Designing a nanobody against a Cellulomonas YdhG-like protein

The nanobody covers a mostly helical surface on a YdhG-like domain-containing protein from Cellulomonas, where alanines and other nonpolar residues lie among arginines and acidic side chains. All structures and effects here come from comparing computed models, not from measurement.

Target sequence, possibly one domain of the protein: MARGDAPASTVEEYLDALPAADAAALRRVRDEILALVPGGDQRISYQVPCVTYRDRPLVSLSRARDHLSLHLQSPPLARALAGTVTDVRWSGATAHFTADAPPSRATLEQVVRGRIAEVDARLDARSAGRG

Starting binder: DVQLVESGGGLVQAGGSLRLSCAASGFTGIPIYSYWGRQAPGKGREWVSGITKSGGLPAYASSVKGRFTISRDNAKNTLYLQMNNLKPEDTALYYCARLVLDLSTDEIYAYWGQGTQVTVSS

Numbering is sequential along each chain and follows no antibody scheme. At the start, the binder's CDR1 rests against target Ala117 and Glu118, CDR2 lies over target Arg113, and CDR3 forms salt bridges with target Arg79 and Arg122. Each variant is made from and compared with the parent, the best design so far, and its mutations are kept only if it comes out ahead.

What does p.Pro31Asp + p.Lys53Tyr do, at CDR1 and CDR2 positions that have no steady contact with the target? Predicted binding is weaker. The variant cannot be placed reliably on the target, so no contacts explain the loss, and neither mutation can be singled out.

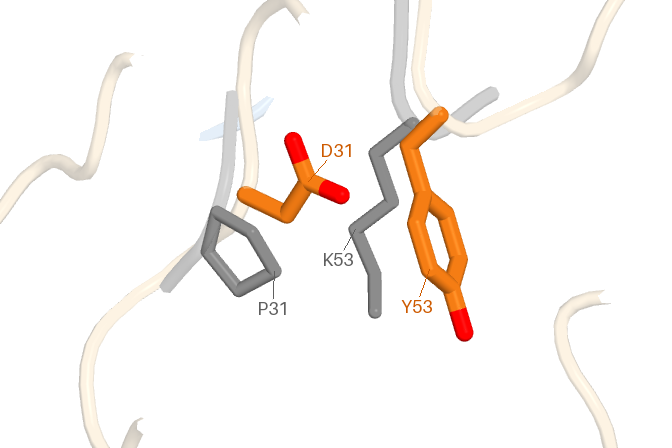
The p.Pro31Asp + p.Lys53Tyr sites, with old side chains gray and new ones orange; target residues, blue in close-ups, are too distant to appear here. Each close-up shows one of several predicted models, with close polar atoms joined by dashes; only those that persist from model to model count as bonds in the text.

How does p.Gly55Arg + p.Pro58Thr fare in CDR2, where Gly55 has no lasting contact and Pro58 only grazes target Arg113? Predicted affinity rises sharply, and this variant becomes the parent. Arg55 lies against target Pro38 and Asp120 and hydrogen-bonds to target Tyr53, while Thr58 makes a backbone hydrogen bond to target Arg113. Binder Leu57 trades its own backbone bond to that arginine for packing, and binder Ser54 gains a hydrogen bond to target Asp124. Binder Ala59 and Leu99 lose their packing against target Arg113 and Ala80, respectively. The long arginine probably helps by widening the interface, though the two mutations are not tested separately.

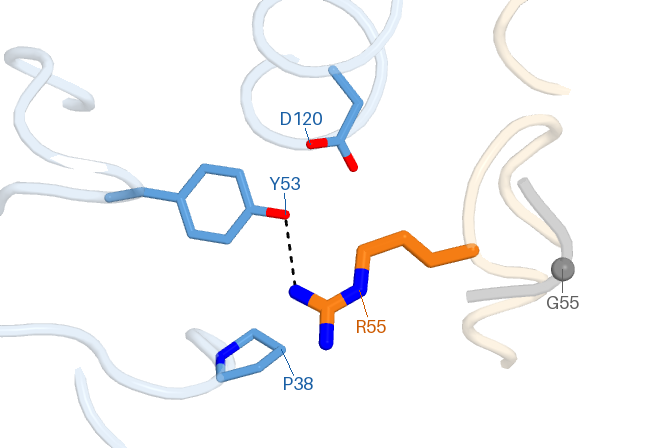
The p.Gly55Arg site with target Pro38, Tyr53 and Asp120, the old binder laid onto the new pose.

What follows from p.Arg55Thr + p.Asp106Gly, given that Arg55 meets target Pro38, Tyr53 and Asp120, and Asp106 in CDR3 forms a salt bridge with target Arg122? The variant comes out far behind in the prediction, with no dependable binding arrangement. Threonine likely lacks the reach of arginine, and glycine has no charge to pair, so either change could be responsible.

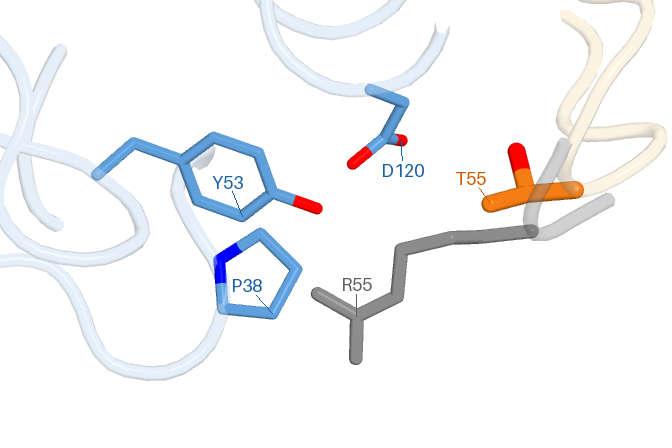
The p.Arg55Thr site with target Pro38, Tyr53 and Asp120.

What happens with p.Leu99Val, at a CDR3 residue that lightly brushes target Leu77 and Ala80? This single mutation is predicted to destabilize the complex severely, and the binder's placement becomes uncertain. Such faint contacts do not explain so large an effect. Leucine may support the shape of CDR3 in a way that the shorter, beta-branched valine cannot.

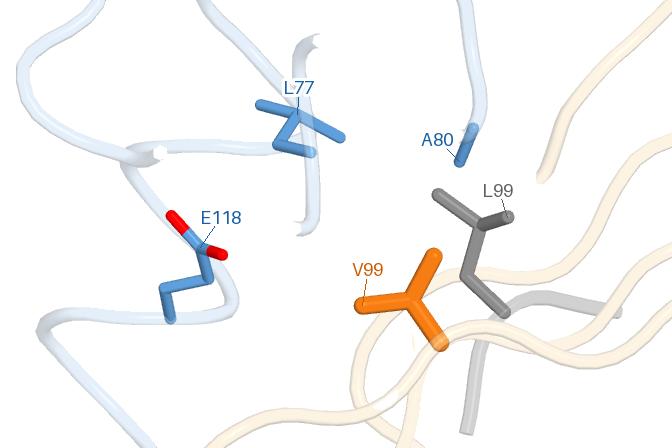
The p.Leu99Val site with target Leu77, Ala80 and Glu118.

How does p.Ile32Leu affect CDR1, where isoleucine sits against target Ala117, Glu118 and Ala121? The modelled interface improves, and Leu32 is carried forward. It keeps the contacts with target Ala117 and Glu118, though not Ala121. Binder Tyr33 now leans on target Arg113, and binder Ser54 moves its hydrogen bond from target Asp124 to Asp120. Since size and nonpolar character are preserved, branching farther from the backbone may let the loop settle better against the helix.

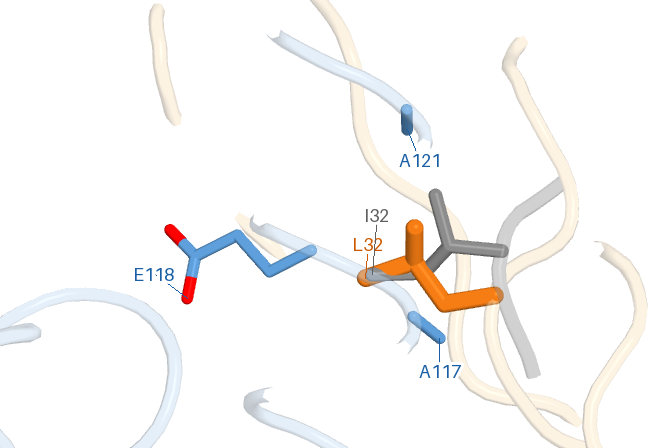
The p.Ile32Leu site with target Ala117, Glu118 and Ala121.

What about p.Pro31Ser + p.Ala110Lys, when Pro31 has no steady partner and Ala110 in CDR3 just reaches target Ala80? Predicted affinity falls. Ser31 stays off the target, while Lys110 hydrogen-bonds to target Thr84 and the backbone of target Ala80. Those bonds may not repay the cost of confining a flexible, charged side chain, although the lysine's effect is not isolated.

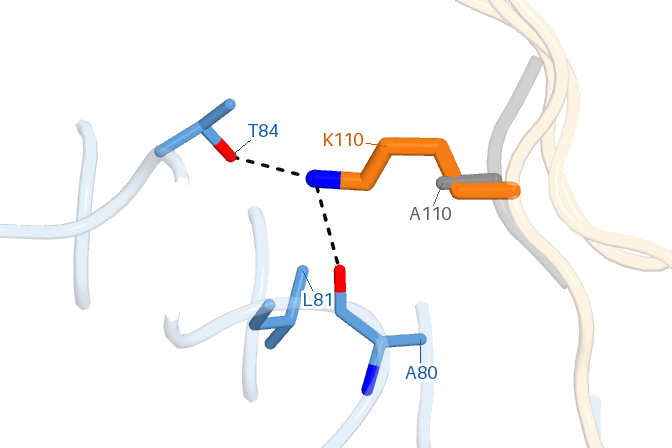
The p.Ala110Lys site with target Ala80, Leu81 and Thr84.

What does p.Leu103Trp + p.Asp106Gln do in CDR3, where Leu103 skims target Arg122 and Ala125, and Asp106 pairs with that arginine? Predicted binding is much weaker. Trp103 rests on target Ala125, Gln106 makes a hydrogen bond in place of the salt bridge, and binder Ile108 loses its packing against target Ala80. A neutral amide is probably a poorer partner for arginine, and the bulky tryptophan may also shift the loop.

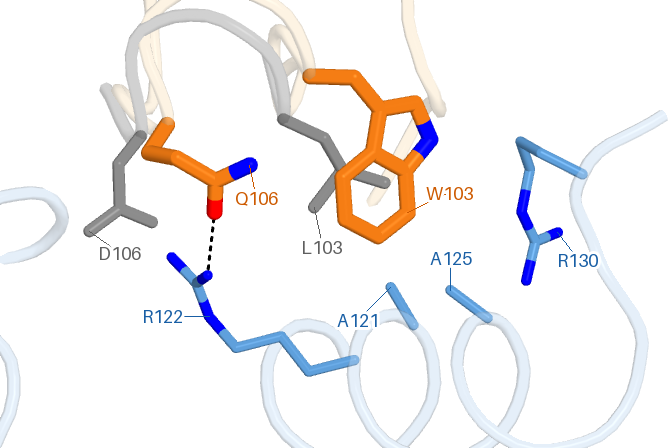
The p.Leu103Trp + p.Asp106Gln sites with target Ala121, Arg122, Ala125 and Arg130.

How does CDR1 respond to p.Leu32Phe + p.Tyr33Glu, with Leu32 lying on target Ala117 and Glu118, and Tyr33 on target Gln110 and Arg113? The modelled interface deteriorates greatly, leaving no trustworthy contacts to inspect. Phenylalanine may be too large for its site, and glutamate, although opposite in charge to the arginine, lacks the broad packing face of tyrosine.

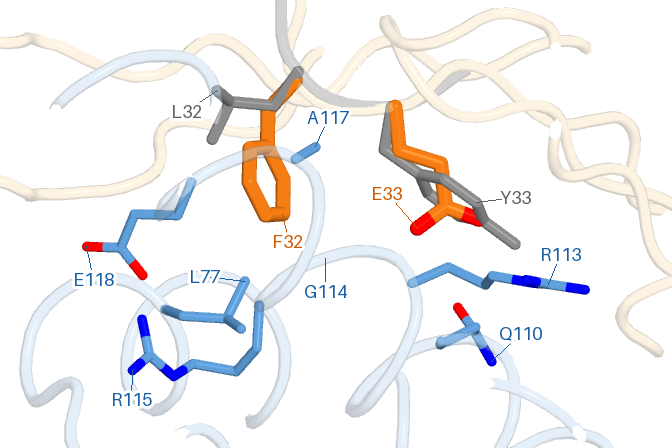
The p.Leu32Phe + p.Tyr33Glu variant laid onto the parent's pose, with target residues including Gln110, Arg113, Ala117 and Glu118.

What comes of p.Tyr33Leu + p.Leu57Asp, where Tyr33 covers target Gln110 and Arg113, and Leu57 in CDR2 nestles among target Pro38, Arg113 and Ile116? Predicted affinity falls steeply. Leu33 scarcely reaches target Arg113 and Gly114, and Asp57 retains only Arg113. Binder Trp47, Thr52 and Ser54 also lose packing against target Glu109, Ala117 and Asp120, respectively. Together with the previous variant, this suggests that the arginine's surroundings favor aromatic and nonpolar cover over an added negative charge.

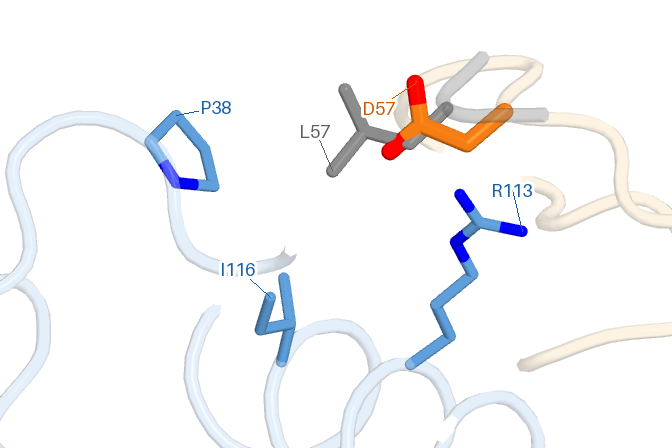
The p.Leu57Asp site with target Pro38, Arg113 and Ile116.

What is the effect of p.Pro31Ser + p.Thr105Glu, at CDR1 and CDR3 positions with no steady target contact? The pair is predicted to stabilize the complex, and both mutations join the parent. Neither new residue makes a lasting contact, so direct interactions do not explain the gain. Ser31 also appeared in the losing variant with Lys110, which suggests that the accompanying mutation matters. Glu105 might act through longer-range attraction to the target's arginines.

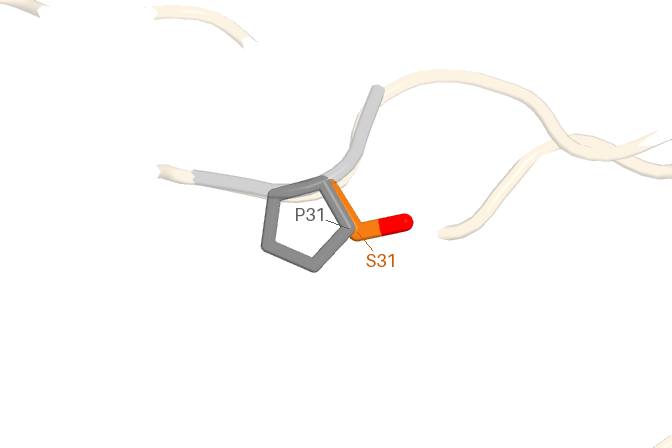
The p.Pro31Ser site, with no target residue near enough to draw.

How does p.Leu103Glu fare, at a CDR3 leucine in marginal contact with target Arg122 and Ala125? It comes out far behind in the prediction. Glu103 only brushes target Ala125 and forms no salt bridge with the arginine. The leucine may help organize the loop, or another acid may be unfavorable so near binder Glu105, Asp106 and Glu107.

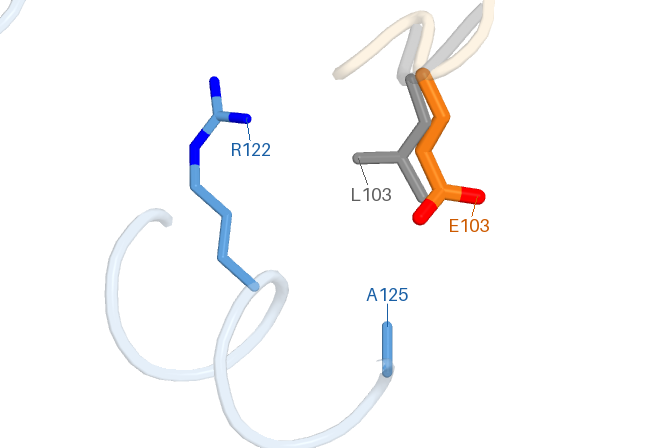
The p.Leu103Glu site with target Arg122 and Ala125.

What results from p.Leu32Ile + p.Asp106Gly, when Leu32 touches target Ala117 and Glu118, and Asp106 bridges to target Arg122? Predicted binding is far weaker. Ile32 keeps both neighbors, but Gly106 merely grazes target Pro76 and Arg122, and binder Ile108 loses its packing on target Ala80. A new salt bridge from binder Arg55 to target Asp120 does not make up the difference. Both mutations plausibly contribute, as one undoes an earlier gain and the other removes a charge pair.

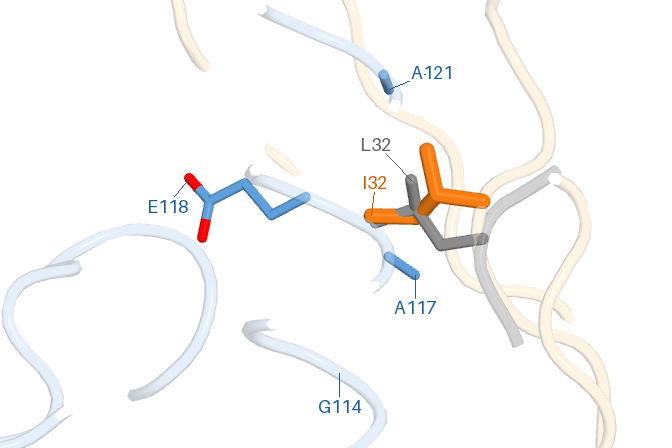
The p.Leu32Ile site with target Gly114, Ala117, Glu118 and Ala121.

What about p.Tyr35Arg + p.Leu103Phe, where Tyr35 in CDR1 lightly meets target Thr84 and Gln110, and Leu103 skims target Arg122 and Ala125? The pair is predicted to destabilize the complex strongly, and no reliable placement emerges. The old contacts are too slight to explain this. Arginine may disturb the binder's own packing, or phenylalanine may fit CDR3 poorly.

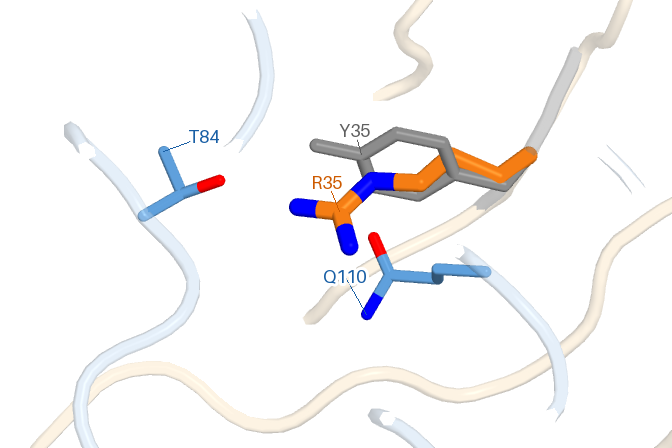
The p.Tyr35Arg site with target Thr84 and Gln110, the variant laid onto the parent's pose.

What does p.Leu32Trp + p.Thr52Tyr do, with Leu32 against target Ala117 and Glu118, and Thr52 in CDR2 against target Arg113? The modelled interface deteriorates badly, and where the binder sits is left in doubt. Two large rings replace compact side chains facing the same helix, so crowding is a likely cause.

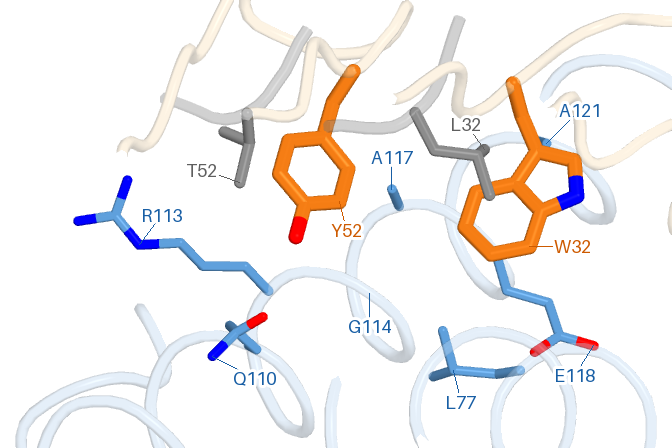
The p.Leu32Trp + p.Thr52Tyr sites with target residues including Arg113, Gly114, Ala117 and Glu118.

How does p.Leu32Ile + p.Arg55Gly compare, given that Leu32 contacts target Ala117 and Glu118, while Arg55 lies on target Pro38 and hydrogen-bonds to target Tyr53? Predicted affinity falls by a wide margin. Ile32 holds the same partners, Gly55 has no steady contact, and binder Thr52 loses its packing against target Arg113. The result fits a useful role for the arginine's reach, though the return to isoleucine probably shares the blame.

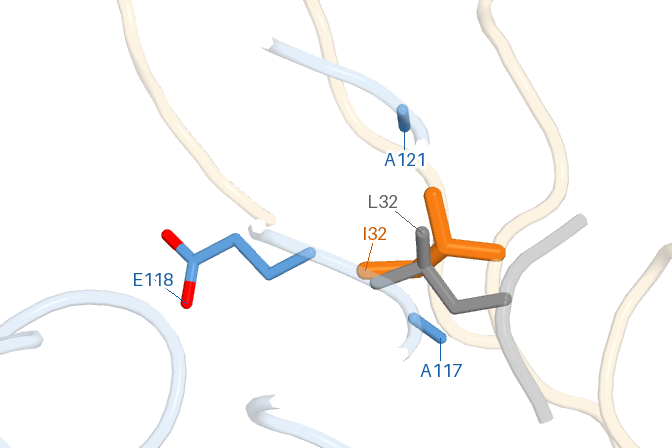
The p.Leu32Ile site with target Ala117, Glu118 and Ala121.

The best design overall carries p.Pro31Ser + p.Ile32Leu + p.Gly55Arg + p.Pro58Thr + p.Thr105Glu. It comes out far ahead of the starting binder in the prediction, and its interface is modelled with confidence.

Final binder: DVQLVESGGGLVQAGGSLRLSCAASGFTGISLYSYWGRQAPGKGREWVSGITKSRGLTAYASSVKGRFTISRDNAKNTLYLQMNNLKPEDTALYYCARLVLDLSEDEIYAYWGQGTQVTVSS

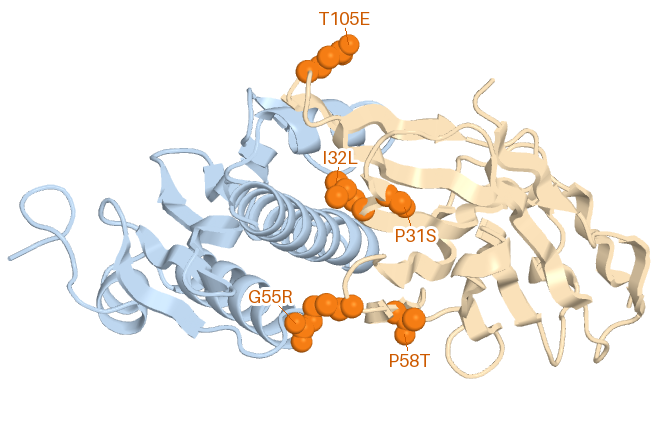
The whole final complex, with the target pale blue, the binder pale orange and the side chains that differ from the start as orange spheres.

What does this target want from a binder? In CDR1, the predictions favor leucine at position 32 against target Ala117 and Glu118, and an aromatic Tyr33 that covers target Gln110 and Arg113 and hydrogen-bonds to target Glu109. In CDR2, they favor a long Arg55 reaching target Pro38 and Tyr53, and a small polar Ser54 at target Asp120. Compact Thr52, nonpolar Leu57 and the backbone bond from Thr58 surround target Arg113.

In CDR3, the favored design pairs acidic Asp106 and Glu107 with target Arg122 and Arg79, respectively, and sets nonpolar Ile108 against target Pro76, Leu77, Ala80 and Glu118. Binder Leu101 and framework Trp47 and Trp112 add packing, though they, like Glu107 and Ile108, are never varied. The predictions also favor keeping binder Leu99 and Leu103 despite their faint contacts. On the less direct evidence of paired mutations, they disfavor large rings at binder positions 32 and 52, acids at 33 and 57, positive charges at 35 and 110, and the loss of Arg55 or Asp106.